The target is a beta-galactosidase from Succinivibrionaceae.

Target sequence: MKVFEWIPNKSIGDLVFNMTREDARKAMGNATYTPWFKGRSDIYRDYSMRLDYDENGLLESVEFLGMEKGFFEVWYNGKLIYPKYEKHFFNIFDKSKFTPDETAASSYQCNELNIAVIWDKDNGPSCLVAREHYWDEADEMLKEHSLLRQLSFKLKPGMTREETREILKEKSDKLMVRGRGDIYSRYLLVIFDENDRMVSTKFDFDSM

Starting minibinder: MRVVVYLDEAPINRNRKSLRRKFEISVDTYEAVEEHGDDPEAIRRYLEREGYDGARVKKVGDDIRVYYLDSDRLR

A model of the two together, with the target as the first chain:
């Protein structure tokens, strides 16, 4: 179990936001980690936590996973804030400064503090703390994702590859090696048969 | 042959920014299966080289199933 003192927008324990991956690993000391996602994440199982780095290898967020005791404690201004039940968390923080997350129940974020908390069992529970302006990129990605989802509802099995490209109004980002799929904006895969007729789509892949 | 990707649980699925990561991982998974066919160990070794340590790959009938996270091992 490890105690992490949170300074909003600046640091969590010995981790300072925007430090390099190498420095973050040094700040974690002798803790065992598993590099993951092409080196863009480090998983520290002994503390039930994940460090995420941006495309330049700079620490952008730290997520504490689960509500089980004995892994981590997140402290703010002399108070334990996570793990903590939703009711008790909002005895510490003004709930009116938090916005509900549209994607899950009992999930909230505060953009001023750059913290997101989840109590929903299917999407959490977790506590994420992040660097300043963390959500600016996420908000833009959500807009792009929503637009692409709306366009994808116009796709139907049997359409030609050209017809699907006209509907989506974007050049696909990537073709799969065997030429059986078009990939759009990292969110949508359109799958074709041997005659280049659409068979199916996969949006957010994790739901298939 | 179908490719079924299980991006199960905890470290990826817990915030809005994770949607992009899920998609990138799924694309990489499809590429690995495209390159190595229906050989689970070849796919697993490829994924490990690409930075996806701990992937499990199973052939179940005509399906290739790829699991990236062992939720019991993370918790």
């Amino acid at each position: 179990m490890k105690v992490f003192e949170w300074i909003p927008n600046k640091s969590i324990g010995d981790l300072v936001f925007n430090m390099t991956r190498e420095d973050a690993r040094k700040a974690m000391g002798n803790a065992t980690y598993t590099p993951w996602f092409k080196g863009r994440s480090d998983i520290y199982r002994d503390y039930s936590m994940r460090l995420d780095y941006d495309e330049n290898g700079l620490l952008e967020s730290v997520e504490f996973l689960g509500m089980e005791k004995g892994f981590f404690e997140v402290w703010y201004n002399g108070k334990l804030i996570y793990p903590k039940y939703e009711k008790h968390f909002f005895n510490i923080f003004d709930k009116s400064k938090f916005t509900p997350d549209e994607t899950a129940a009992s999930s909230y974020q505060c953009n001023e503090l750059n913290i997101a908390v989840i109590w929903d069992k299917d999407n959490g529970p977790s506590c994420l703390v992040a660097r300043e302006h963390y959500w600016d990129e996420a908000d833009e990605m959500l807009k792009e994702h929503s637009l692409l989802r709306q366009l994808s509802f116009k796709l139907k099995p049997g359409m030609t590859r050209e017809e699907t490209r006209e509907i989506l109004k974007e050049k696909s980002d990537k073709l799969m090696v065997r030429g059986r799929g078009d990939i759009y904006s990292r969110y949508l895969l359109v799958i074709f048969d041997e005659n280049d007729r659409m068979v199916s789509t996969k949006f957010d892949f994790d739901s298939m | 042959m179908r490719v079924v990707v299980y991006l199960d649980e905890a470290p990826i699925n817990r915030n809005r920014k994770s949607l992009r990561r899920k998609f990138e991982i799924s694309v990489d998974t499809y590429e690995a299966v495209e390159e190595h066919g229906d050989d689970p160990e070849a796919i697993r070794r490829y994924l490990e080289r690409e930075g996806y340590d701990g992937a499990r790959v199973k052939k179940v009938g005509d399906d290739i199933r790829v699991y990236y996270l062992d939720s019991d091992r993370l918790r």

All structures and binding effects described here come from computation, not from measurement.

The first variant, V3I with V4I, comes out level with the starting design in the prediction. Neither strand valine has a steady target contact, and the isoleucines only graze target Lys202 and Ser207, so the extra carbon seems to have little to work with. The starting design remains the incumbent, the best design so far, on which the next variant is built.

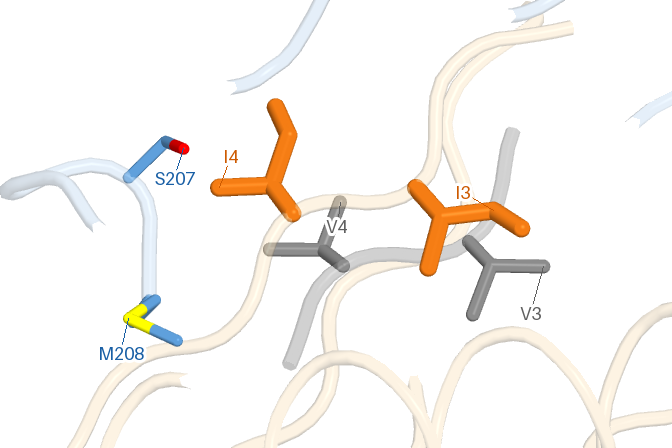
V3I and V4I near target Ser207 and Met208, with old side chains in gray, new ones in orange and target residues in blue. Only one of the repeated predictions is pictured each time, with dashes for its possible hydrogen bonds; some don't hold up in repeat predictions, and the text doesn't count them.

K22R, V27W and R75V together leave the prediction about where it was. Binder Arg22 loses the lysine's salt bridge to target Asp206, and Trp27 keeps target Ile183 but gives up Phe205. Val75 has no steady partner. Binder Tyr30 picks up Phe205, which may offset the losses. The incumbent stays.

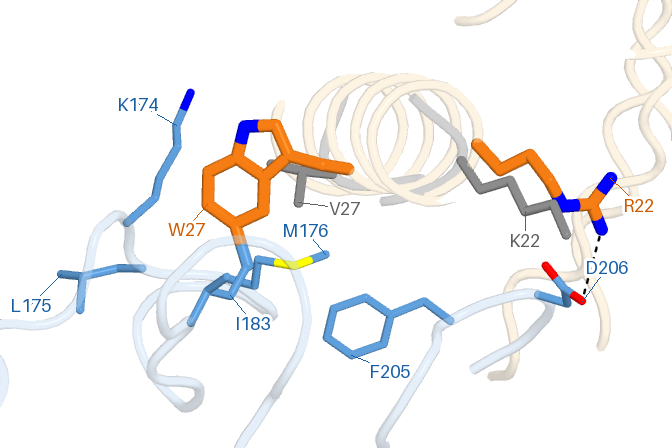
V27W and K22R with target Met176, Ile183, Phe205 and Asp206.

With I12M, E35Q and L74Y, the prediction is again a tie. Binder Tyr74 lies against target Ile43, Met49, Arg50 and Leu65 and hydrogen-bonds to Arg50, where leucine merely brushed Ser48. Binder Met12 makes only glancing contact, and Gln35 nothing steady. The richer contacts do not explain the tie, and none of the replacements is kept.

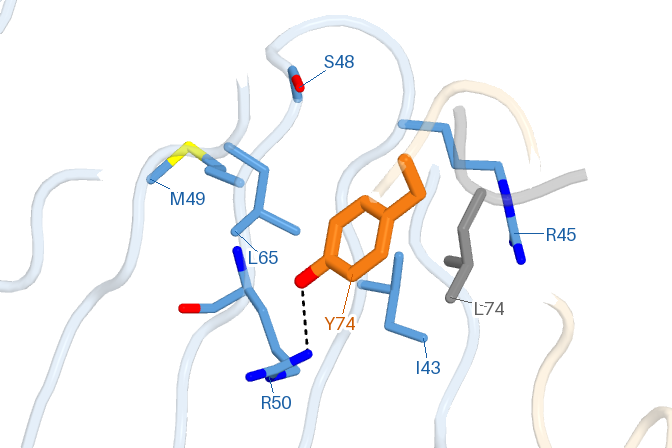
L74Y among target Ile43, Ser48, Met49, Arg50 and Leu65.

The variant carrying V3Q, A10Q and R21L comes out behind in the prediction and is dropped. It cannot be placed reliably on the target, so its contacts are unknown. In the incumbent, Ala10 rests on target Leu65, while Arg21 meets target Phe37 and hydrogen-bonds to Ser41. A leucine side chain cannot make that bond, but any of the three replacements could be responsible.

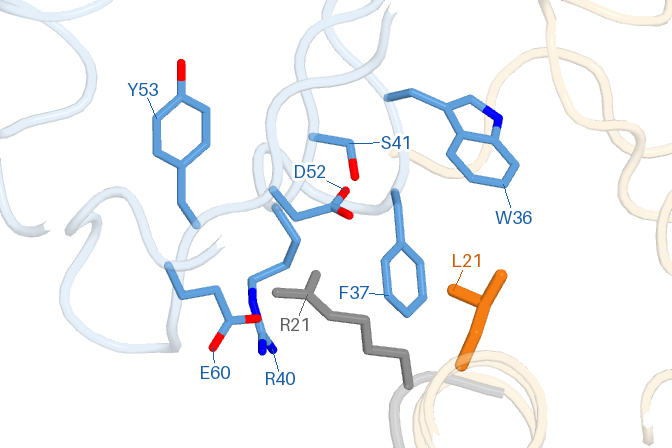
R21L with target Trp36, Phe37, Arg40, Ser41 and Asp52.

R16G, R20A and S26A come out far ahead in the prediction. Binder Arg20 sat close to target Arg186, positive against positive; Ala20 instead nestles against Arg186 and Tyr187. Binder Arg16 hardly reached target Leu142, whereas Gly16 makes a backbone hydrogen bond to Tyr187. Binder Ala26 keeps the serine's contact with target Phe205. Removing bulk and repulsion plausibly lets the first helix settle closer, though no replacement is tested alone. All three enter the new incumbent.

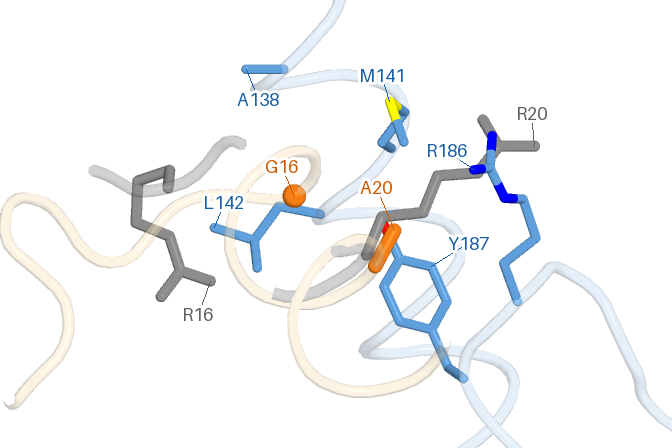
R16G and R20A near target Met141, Leu142, Arg186 and Tyr187, with the old binder laid onto the new pose.

K17R with D53A makes no appreciable predicted difference. Binder Arg17 preserves the lysine's salt bridges to target Glu60 and Glu137 and adds a hydrogen bond to the Tyr134 backbone, so either positive side chain seems to suit this acidic spot. Binder position 53 skims target Trp36 either way, and some packing by binder Ile12, Asn13 and Asn15 is lost. The incumbent is unchanged.

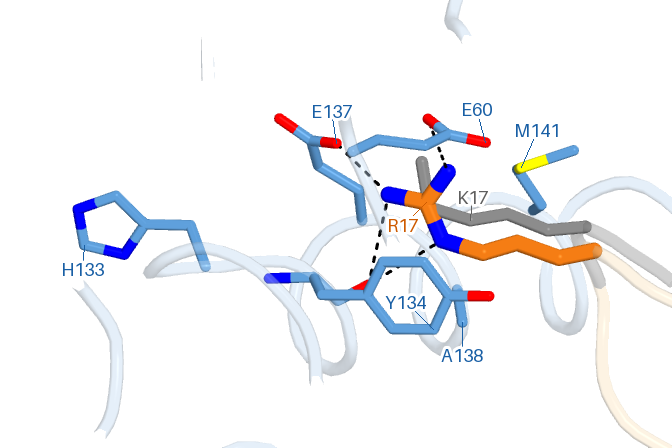
K17R with target Glu60, Tyr134, Glu137 and Met141.

The pair N15M and I25L comes out far ahead in the prediction and is carried forward. Binder Met15 touches target Trp135 and Ala138 as the asparagine did, and its flexible, nonpolar chain may suit them better. Binder Leu25 has less contact with target Phe37 than the isoleucine had, while binder Leu7 now reaches Trp36 and Phe37. The gain could come from either replacement or from this repacking.

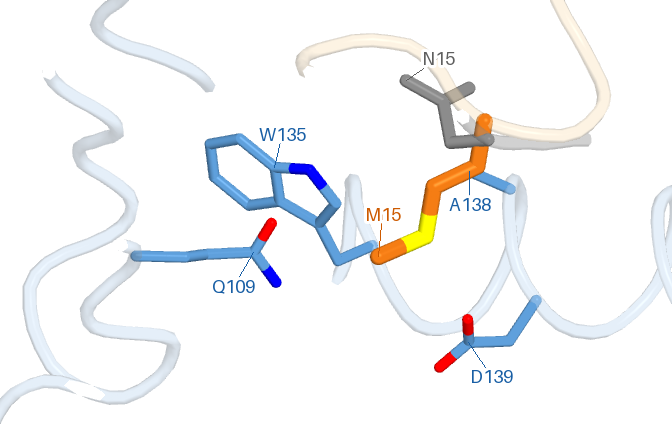
N15M beside target Gln109, Trp135, Ala138 and Asp139.

M15N with R73V comes out level with the new incumbent and is not adopted. Binder Asn15 trades contact with target Trp135 for a hydrogen bond to Asp139. Binder Val73 keeps target Ile43 and meets Thr34 in place of Trp36. Since methionine can be removed here without a net predicted cost, it should not get sole credit for the preceding gain.

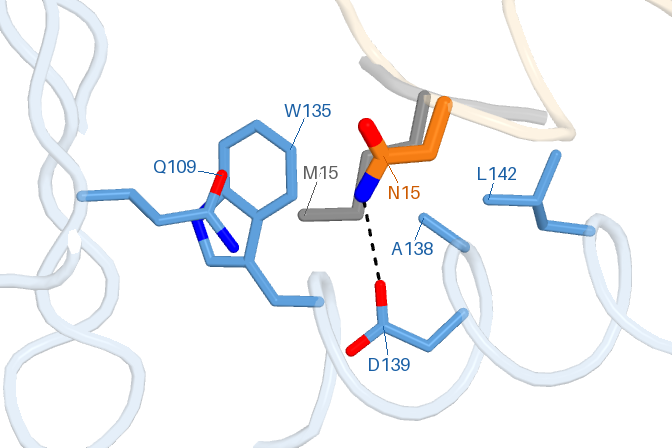
M15N with target Trp135, Ala138, Asp139 and Leu142.

Combining M15N, D70V and R73V also gives a predicted draw. Binder Asp70 had a salt bridge to target Arg50 but lay near the like-charged Glu63. Val70 sheds both attraction and repulsion, perhaps an even trade, and sits on target Trp36 and Ile43. Binder Val73 covers those residues and Thr34, while Asn15 keeps target Trp135 but loses Ala138. The incumbent holds.

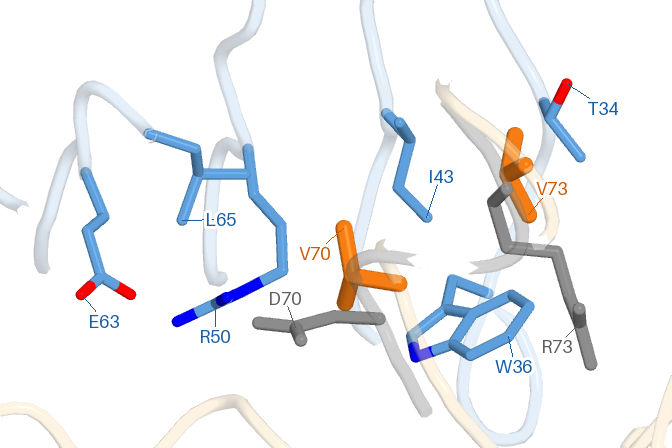
D70V and R73V with target Thr34, Trp36, Ile43, Arg50 and Glu63.

V3W, N13T and A26E put the design far behind in the prediction and are discarded. Binder Asn13 hydrogen-bonded to target Glu63, Ser126 and Trp135 and lay against Ile118 and Leu128; Thr13 retains only Glu63. Binder Glu26 brings a charge against target Lys202 and Phe205, and Trp3 finds no steady partner. The whole pose shifts and binder Leu7 leaves target Trp36 and Phe37, so the loss cannot be assigned to one site.

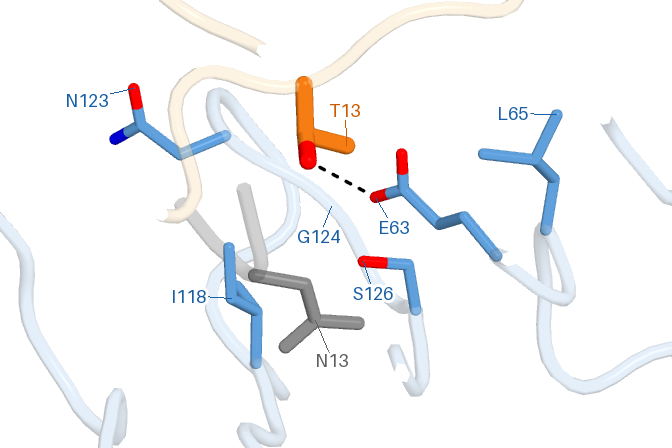
N13T near target Glu63, Ile118 and Ser126, with the old binder laid onto the new pose.

The variant with K22L and E35I also comes out far behind, and the incumbent stays. The prediction gives it no dependable binding position. The old contacts do not explain this: binder Lys22 has no steady partner in the incumbent, and Glu35 only brushes target Arg178.

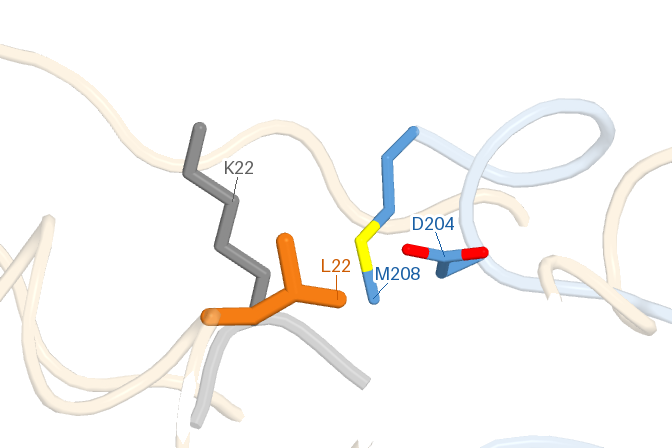
K22L near target Asp204 and Met208, with the variant laid onto the earlier design's pose.

For V3S with F23I, the prediction lands far behind the incumbent, and neither is kept. Binder Phe23 spanned target Ile183, Arg186, Tyr187, Leu188 and Leu189. Ile23 loses Ile183 and both leucines, meeting Asp204 and Phe205 instead, and binder Gly16 loses its hydrogen bond. A short, branched side chain may fit this patch poorly, although Ser3, which has no steady target contact, could also unsettle the binder's strand.

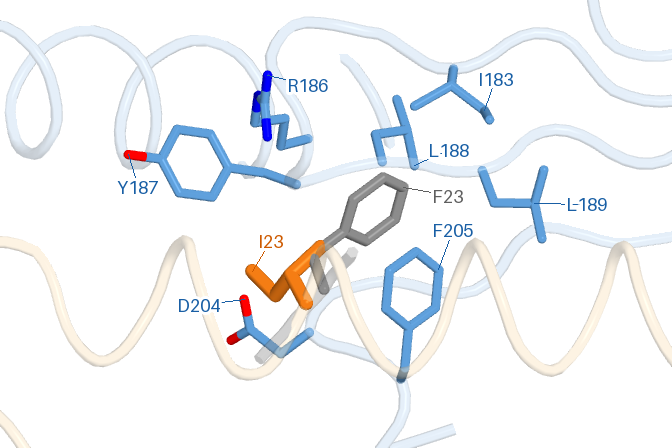
F23I among target Ile183, Arg186, Tyr187, Leu188, Leu189 and Phe205.

A10G, D70V and R73V come out ahead in the prediction and form the new incumbent. Binder Val70 leaves the mixed charges of target Arg50 and Glu63 for Ile43, and Val73 adds target Thr34 to Trp36 and Ile43. Binder Gly10 touches little, but neighboring Glu9 gains hydrogen bonds to target Trp36 and Arg50, perhaps because glycine frees the loop. The same valines only tied when combined with M15N, so the difference appears to involve Gly10, the retained Met15, or both.

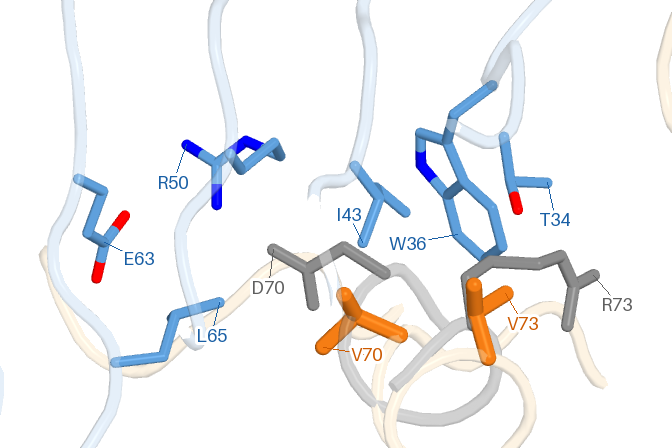
R73V and D70V beside target Thr34, Trp36, Ile43, Arg50 and Glu63.

With L19R and A20W, the design comes out far behind in the prediction and is set aside. Binder Leu19 lay on target His145 and Tyr187, whereas Arg19 scarcely reaches Leu142. Binder Trp20 now contacts all three but lacks the alanine's contact with target Arg186. Together with the earlier gain on removing arginines nearby, this suggests that this stretch of helix takes bulk or positive charge badly.

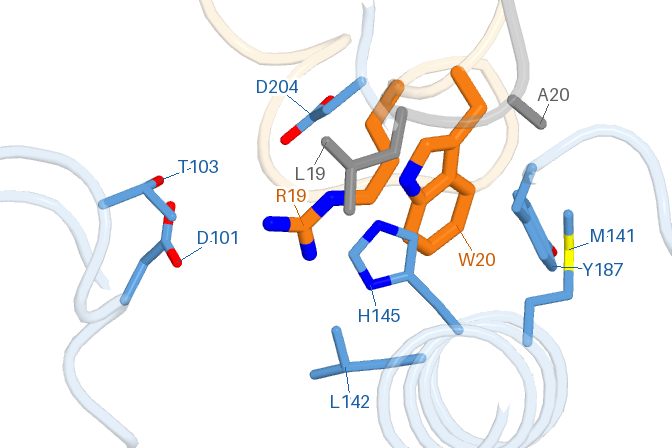
A20W and L19R with target Met141, Leu142, His145 and Tyr187.

V3I with V73R comes out even in the prediction, leaving the incumbent in place. Binder Arg73 covers target Thr34, Trp36 and Ile43 just as valine does, presumably with the nonpolar part of its chain, and binder Ile3 remains peripheral. Valine at 73 therefore seems unlikely to be the main source of the previous improvement.

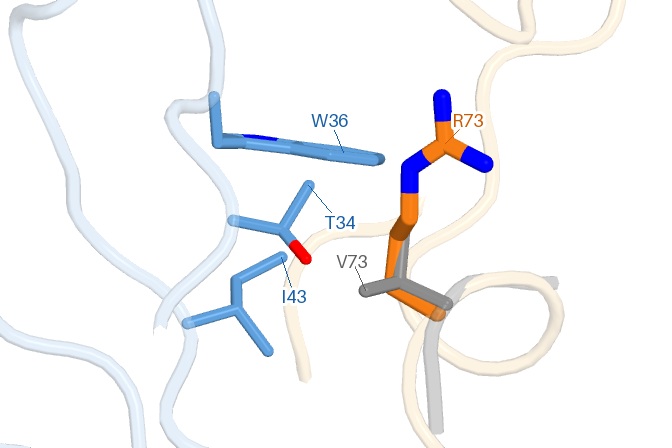
V73R against target Thr34, Trp36 and Ile43.

The prediction hardly moves for E31H with L69Q, and neither is carried forward. Binder His31 keeps target Val177 but loses Met176, while Gln69, like the leucine, only skims target Trp36. Both look like tolerant edge positions. A new backbone hydrogen bond between binder Val5 and target Phe205 brings no net advantage.

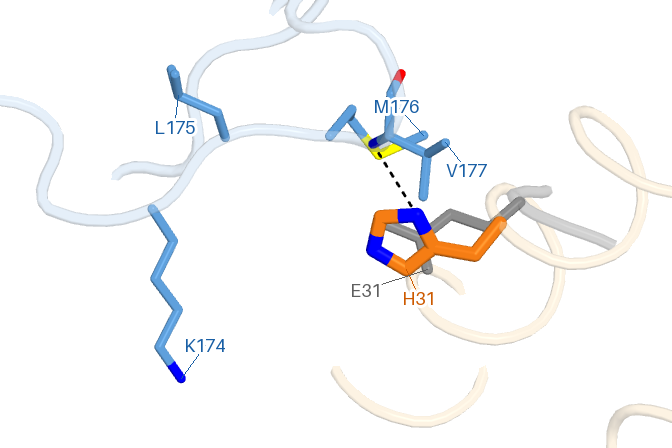
E31H near target Lys174, Leu175, Met176 and Val177.

F23M, E35D and R75Y come out level with the incumbent in the prediction and are not adopted. Binder Met23 keeps target Arg186 and Tyr187 and adds Asp204, but loses Ile183, Leu188, Leu189 and Phe205. Binder Asp35 and Tyr75 have no steady partners, and the backbone bond to target Arg45 disappears. Met23 gives up much the same contacts as Ile23 did, so those losses alone cannot explain the earlier setback. Methionine's flexibility and greater ease in a helix may matter, as may the V3S that accompanied isoleucine.

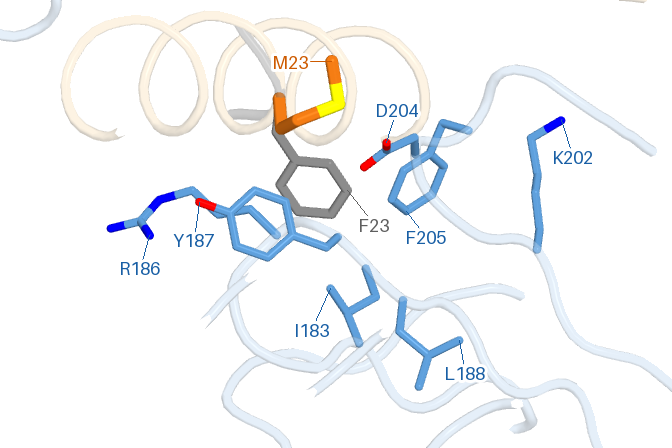
F23M among target Ile183, Arg186, Tyr187, Asp204 and Phe205.

The best design overall carries A10G, N15M, R16G, R20A, I25L, S26A, D70V and R73V. It comes out far ahead of the start in the prediction, with a confidently modelled interface.

Final sequence: MRVVVYLDEGPINRMGKSLARKFELAVDTYEAVEEHGDDPEAIRRYLEREGYDGARVKKVGDDIRVYYLVSDVLR

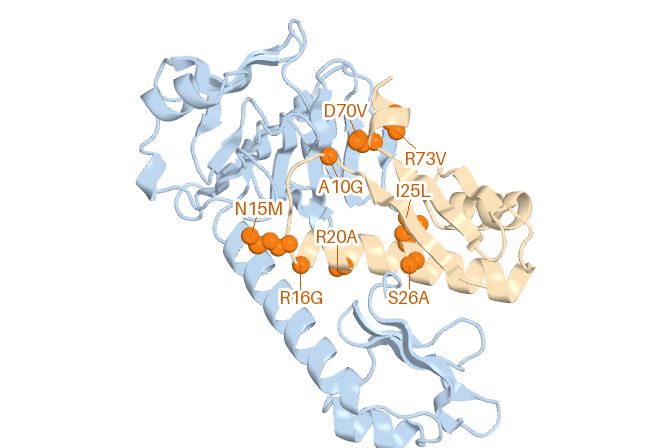
The whole final complex, with the target in pale blue, the binder in pale orange and side chains that differ from the start as orange spheres.

The predictions favor a binder whose first helix lies close against target Arg186 and Tyr187, with small residues at binder positions 16 and 20 and a nonpolar leucine at 19. Position 23 suits phenylalanine, with methionine apparently tolerated, while binder Ala26, Val27 and Tyr30 cover target Phe205. Complementary charges surround this core: lysine or arginine at binder 17 for target Glu60 and Glu137, binder Arg21 for target Asp52, binder Lys22 for target Asp206, and binder Glu24 and Asp28 for target Lys38.

In the preceding loop, the favored design has Gly10, with Ile12 and Met15 against the surface around target Trp135, though asparagine can serve at 15 in some combinations. It also has leucine at 25, and offers nonpolar surface from positions 70 and 73 to the target's Trp36 and Ile43 patch.

The predictions argue against bulky or positive side chains at binder 16, 19 and 20. They also disfavor the combinations V3S with F23I, K22L with E35I, V3W with N13T and A26E, and V3Q with A10Q and R21L, without singling out any one replacement. Extra contacts at the rim, such as those of binder Tyr74, do not necessarily improve predicted binding.